The target is an XRE family transcriptional regulator from the Terrabacteria group.

Target sequence: MANAKGASSGKPLDTRHMQERLKGDRFPQDGEEFLDDDVRSFFDTLLDETGQRKSEIIRKANLPRAYGYQLMDGRRRGKRDYYLLIALAMSLDLTMTQRMLSVTQCGALHPLIKRDAAVIFAINHRYDTFKAFELMCSLGLPPLDDGADNG

Starting minibinder sequence: GLPDFDAMSAAELAEYLKDLPYQLKKHILYQTAGRFGWPDTDDEPDDPNVPQTADEILAAVKAAA

In silico complex, binder last:
């Protein structure tokens, strides 16, 4: 019997709801409400849904081209900050950004950590990568773009 | 406030970039890369002539100026 894929496509994950279900006496069925832990599938699904091109996102994220493809294709693991640059470039909301961080096995954004709060603010206000850079510098925080550009 | 870089010629862009702080220069170069040999594709092309970094994009801007 083929499983429907609609439950995983584009719907926000509700961690609180799942935590309550996991207190129950039966484990939820495989594929139901669980994250797709394949990095390439995660990004490809979002790009398909938004109509964005992978090269466009890499460019907007201010990442070297080959490296950006490697990150989004799951061929290379990058720093958390680089995935956050991709999230800003894709204009992801906070829910989807936190899902991205889970799929890429990075630490979640915590709103009581000042640097993370600045990133959440940039995400909520749909900042591009440069506006996020300006915000973080104005707050005296290390920006997401660390200046490395493997040239 | 950044200018509309799509309205600048390559020569105007090269001149605008000369004295900018590196992080701003890098941002502008990546944002304009589509005009300078960076194809918008879903898959990575195997073409060694496509600029890969901000410095290579800058060289492409200067060559087009």
């Amino acid at each position: 019997m083929a499983n429907a894929k609609g439950a995983s496509s584009g719907k926000p994950l509700d961690t609180r709801h799942m935590q309550e279900r996991l207190k129950g006496d039966r484990f939820p069925q495989d594929g139901e409400e669980f994250l797709d832990d394949d990095v390439r599938s995660f990004f490809d699904t979002l790009l398909d849904e938004t109509g964005q091109r992978k090269s466009e996102i890499i460019r907007k994220a201010n990442l070297p081209r080959a490296y950006g493809y490697q990150l989004m294709d799951g061929r290379r693991r990058g720093k958390r900050d680089y995935y956050l640059l991709i999230a800003l470039a894709m204009s992801l909301d906070l829910t989807m950004t936190q899902r991205m961080l889970s799929v890429t096995q990075c630490g979640a954004l915590h709103p009581l950590i000042k640097r993370d709060a600045a990133v959440i603010f940039a995400i909520n206000h749909r900042y591009d990568t440069f506006k996020a850079f300006e915000l973080m510098c104005s707050l005296g925080l290390p920006p997401l773009d660390d200046g490395a550009d493997n040239g | 406030g950044l200018p509309d870089f799509d309205a600048m010629s390559a020569a105007e862009l090269a001149e605008y970039l000369k004295d900018l702080p590196y992080q701003l220069k890098k941002h502008i170069l990546y944002q304009t890369a589509g005009r300078f040999g960076w194809p918008d594709t879903d898959d990575e092309p195997d073409d060694p002539n496509v600029p890969q970094t901000a410095d290579e994009i800058l060289a492409a801007v200067k060559a087009a100026a």

All structures and binding changes described here are computational predictions, not experimental observations.

## Design 1: T41N

Against the target, the T41N form is predicted to perform on a par with the starting binder. In the binder's loop, Thr41 hydrogen-bonds to target Ser55 and Tyr69, whereas Asn41 keeps only a backbone bond to Ser55. Binder Asp40 also loses its salt bridge to target Arg59. These losses carry no evident cost, and the starting binder remains the running best.

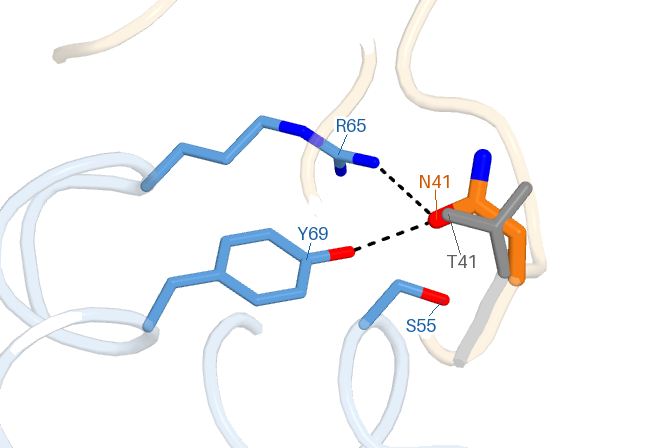
T41N near target Ser55, Arg65 and Tyr69, with the old side chain gray, the new one orange and target residues blue. These views use one predicted model apiece and draw its polar contacts as dashes; only those that persist from model to model count as bonds in the text.

## Design 2: D42H+E44M

Predicted binding verdict for D42H+E44M: greatly worsened. Binder loop residues Asp42 and Glu44 form salt bridges with target Arg53 and Arg75, respectively, and Glu44 also rests against target Tyr69. The variant cannot be placed reliably on the target. Removing two negative charges from an arginine-rich contact is a plausible cause.

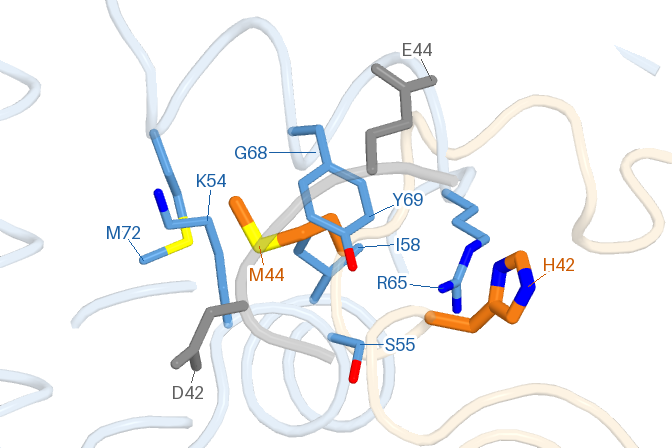
D42H+E44M overlaid on the earlier pose, near target Lys54, Ser55, Arg65 and Tyr69.

## Design 3: Q31R+G34Y

With Q31R+G34Y, the modelled complex seems more tightly bound. In binder helix 2, Arg31 retains the backbone hydrogen bond that Gln31 makes to target Arg59. Tyr34 lies against that arginine, which Gly34 only grazes, and binder Lys26 gains a salt bridge to target Asp149. Either substitution could be responsible, and both are carried forward.

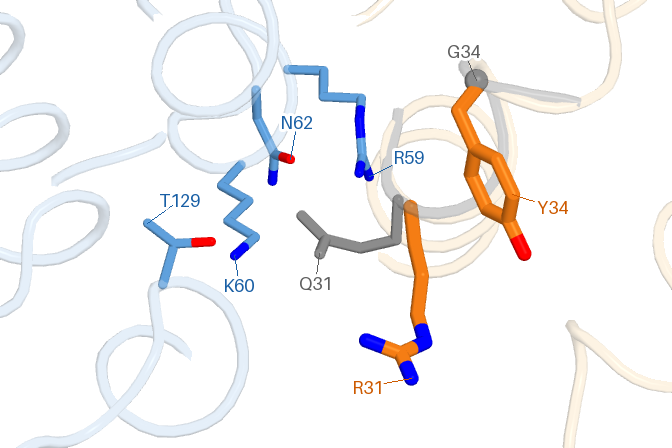
Q31R+G34Y with target Arg59, Lys60, Asn62 and Thr129.

## Design 4: T41N

If T41N is introduced into the new running best, binding is expected to improve. The backbone at loop position 41 now hydrogen-bonds to target Arg65 as well as Ser55. Binder Asp42 gains contacts with target Lys54 and Ser55, although the loop gives up some with target Tyr69. The substitution is kept, and the contrast with design 1 suggests that its value depends on the surrounding sequence.

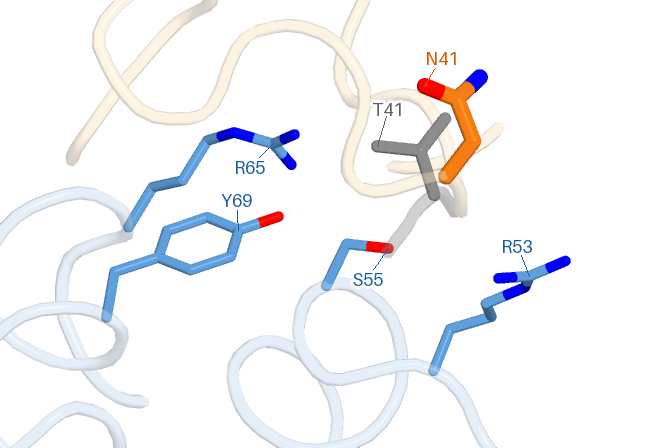
T41N with target Arg53, Ser55, Arg65 and Tyr69.

## Design 5: D46L

Once D46L is in the sequence, predicted affinity is lower. Binder loop residue Asp46 only brushes target Arg75, while Leu46 settles against target Ala66. However, binder Trp38 loses its hydrogen bond to the target Ser55 backbone, and binder Asp40 its salt bridge to target Arg59. The new nonpolar contact apparently fails to compensate, and Asp46 stays.

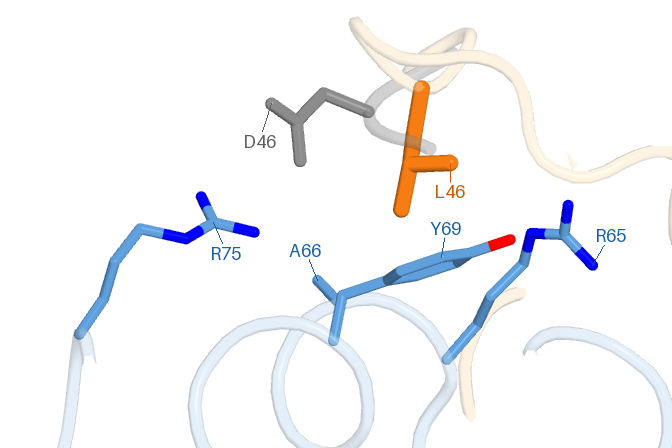
D46L with target Arg65, Ala66, Tyr69 and Arg75.

## Design 6: K62L

With K62L, computed binding comes out about equal to that of the running best. Neither lysine nor leucine at this site in binder helix 3 makes lasting contact with the target, which fits a neutral result. Binder Thr53 loses contact with target Asp149, and the substitution is not kept.

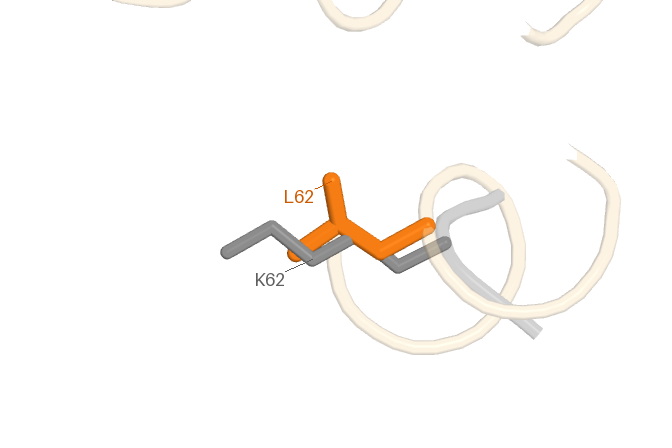
K62L, with no target residue near enough to draw.

## Design 7: R31E+P39Y

Against the target, the R31E+P39Y form is predicted to perform far worse than the running best. In helix 2, Glu31 forms a salt bridge with target Arg59 in place of a backbone hydrogen bond. In the loop, Tyr39 keeps proline's contacts with target Arg65 but not with Ser55. The binder shifts, and its Trp38 loses contacts with target Ser55 and Ile58. Proline's rigidity may help position the loop, but neither substitution is tested alone. Both are dropped.

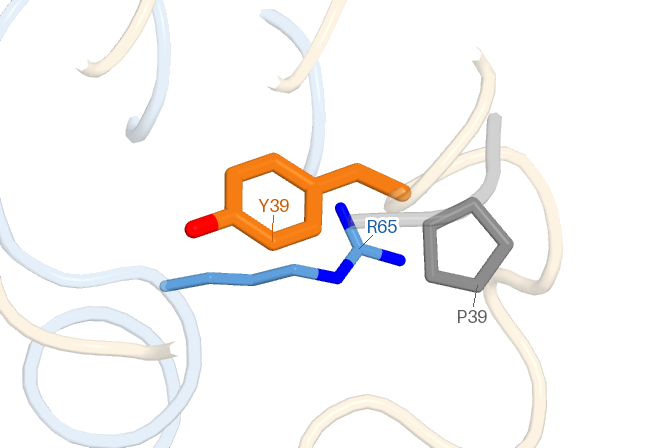
P39Y beside target Arg65, with the old binder overlaid on the new pose.

## Design 8: Q23D+Y34A

Predicted binding verdict for Q23D+Y34A: improved. In helix 2, Asp23 still contacts target Phe133 but lacks the hydrogen bond from Gln23 to the target Asp145 backbone. Ala34 hardly reaches target Arg59, so tyrosine's contact there appears dispensable. Elsewhere, binder Leu2 meets target Phe130, binder Lys26 rests against target Asp149, and binder His27 hydrogen-bonds to target Asn62. These gains may outweigh the losses, and the pair joins the running best.

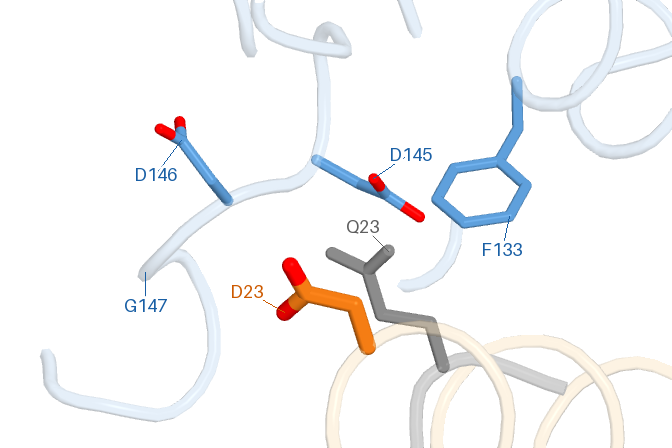
Q23D with target Phe133, Asp145, Asp146 and Gly147.

## Design 9: L24I+Y30V

With L24I+Y30V, the modelled complex seems much more loosely bound. In helix 2 of the running best, Leu24 contacts target Phe130, while Tyr30 nestles among target Arg59, Asn62, Leu63 and Asp149, hydrogen-bonding to Arg59 and Asp149. The variant has no dependable binding position and is discarded. Valine lacks tyrosine's reach and hydroxyl, and both new residues are β-branched, which could destabilize the helix.

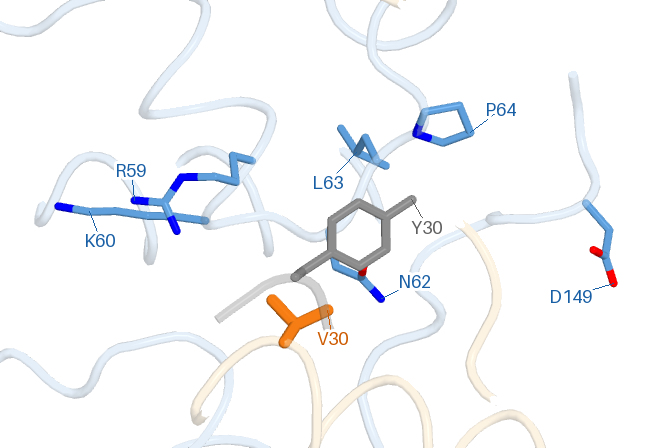
Y30V with target Arg59, Asn62, Leu63 and Asp149.

## Design 10: K62L

If K62L is introduced into the current running best, binding is expected to weaken. This helix 3 position again has no persistent target contact. Binder Tyr30 and Arg31 lose their backbone hydrogen bonds to target Arg59, while binder His27 gains a bond to target Asp145. Local contacts do not explain the difference from design 6, and Lys62 stays.

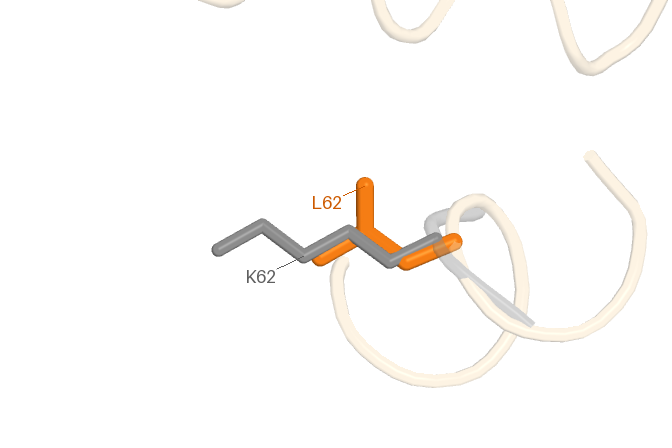
K62L, with no target residue within drawing distance.

## Design 11: H27A+W38Y

Once H27A+W38Y is in the sequence, predicted affinity is much lower. In helix 2, Ala27 still touches target Phe130 but loses histidine's hydrogen bond to target Asn62 and its contact with Thr129. In the loop, Tyr38 remains against target Arg59 and Arg65, without tryptophan's hydrogen bonds to Ser55 or its contact with Ile58. Either smaller side chain may leave its site underfilled, and neither is kept.

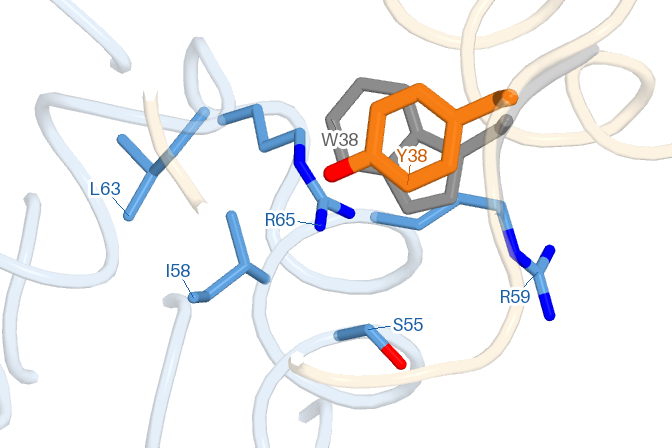
W38Y with target Ser55, Ile58, Arg59 and Arg65.

## Design 12: H27P+W38Y

With H27P+W38Y, computed binding comes out far weaker than for the running best. Pro27 retains only the contact with target Phe130 and may distort helix 2, while Tyr38 again misses target Ser55 and Ile58. The shared W38Y is a suspect in both this design and the previous one, but both also remove binder His27. The pair is discarded.

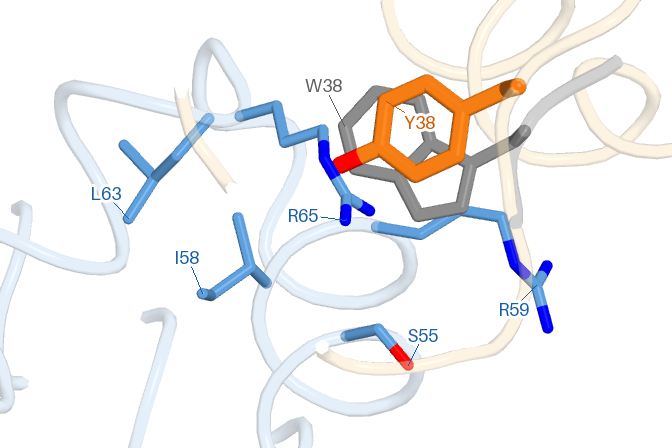
W38Y among target Ser55, Ile58, Arg59, Leu63 and Arg65.

## Design 13: F36Y+N41D

Against the target, the F36Y+N41D form is predicted to perform far worse than the running best. Loop position 36 has no stable target contact with either ring. Asp41 loses the backbone hydrogen bond from Asn41 to target Arg65, and binder Asp42 parts from target Tyr69. Another negative charge may disturb this already acidic loop, although an effect of Tyr36 on the binder's fold cannot be excluded. Neither is retained.

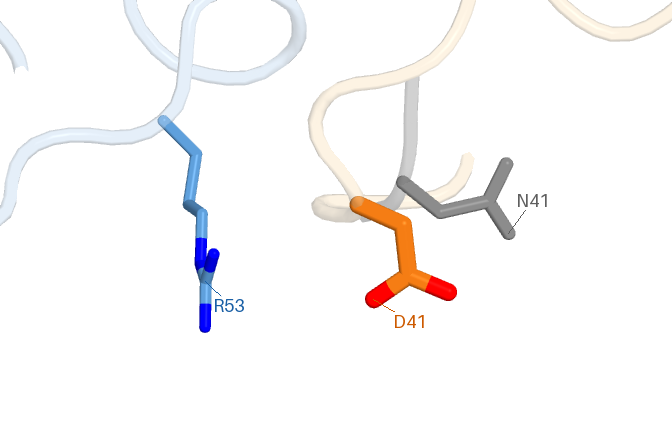
N41D with target Arg53.

## Design 14: D43W

Predicted binding verdict for D43W: greatly worsened. Binder loop residue Asp43 only skims target Arg65, yet the tryptophan variant yields no reliable complex and is dropped. So slight a contact does not explain the result. The bulky ring may disrupt the loop's shape, or the lost charge may matter near this basic surface.

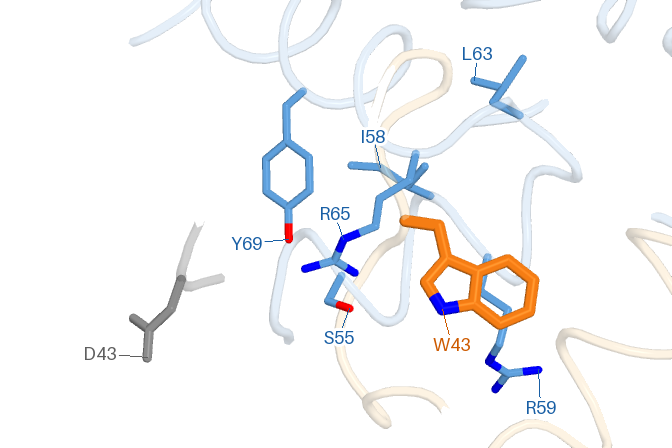
D43W overlaid on the earlier pose, near target Ser55, Arg59, Arg65 and Tyr69.

## Design 15: E56D

With E56D, the modelled complex seems more tightly bound. The substitution shortens a side chain in binder helix 3 while preserving its charge. Neither residue engages the target consistently, so the contacts offer no explanation. Asp56 is carried forward.

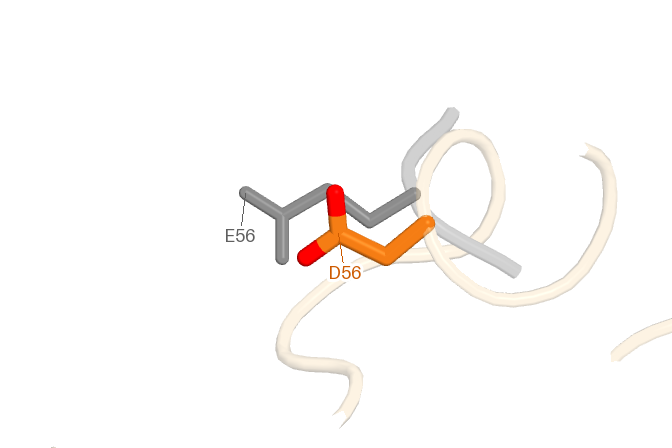
E56D, with no target residue close enough to show.

## Design 16: K26Y

If K26Y is introduced into the binder, binding is expected to weaken. In helix 2, Lys26 lies against target Asp149. Tyr26 instead hydrogen-bonds to the target Asn62 backbone and touches target Asp145 and Gly147. A positive charge probably suits this acidic stretch better than an aromatic ring, and Lys26 stays.

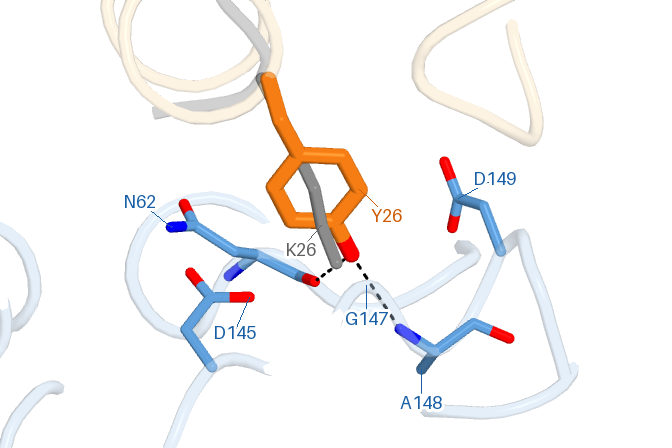
K26Y with target Asn62, Asp145, Gly147 and Asp149.

## Overall best design

Design 15 is the overall best and is predicted to bind far better than the starting binder, from which it differs by Q23D+Q31R+G34A+T41N+E56D.

Final sequence: GLPDFDAMSAAELAEYLKDLPYDLKKHILYRTAARFGWPDNDDEPDDPNVPQTADDILAAVKAAA

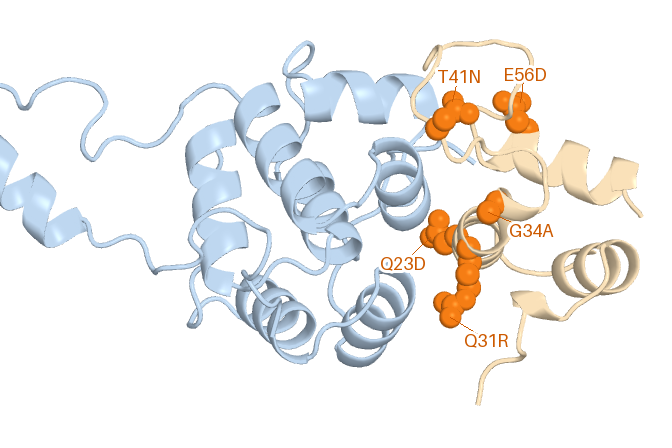
The final complex, with the target pale blue, the binder pale orange and side chains that differ from the start as orange spheres.

## What the predictions favor

The predictions favor an interface carried by binder helix 2 and the following loop. On the helix, they favor nonpolar Leu24 against target Phe130, positive Lys26 near target Asp149, and rings able to hydrogen-bond: His27 toward target Asn62 and Asp145, and Tyr30 among target Arg59, Leu63 and Asp149. In the final model, binder Arg31 pairs with target Asp128, and a small residue suffices at binder position 34.

In the loop, they favor bulky Trp38 against target Ser55, Ile58, Arg59 and Arg65, followed by rigid Pro39, neutral Asn41 and acidic residues at binder positions 42 to 44. Most of these preferences rest on paired substitutions, so individual contributions remain inferences.

The predictions disfavor shrinking the binder's interface rings, removing its Lys26 charge, or replacing its loop acids with bulky or hydrophobic residues. They also caution against gaining a new contact at the expense of the Trp38 contacts, as in designs 5 and 7.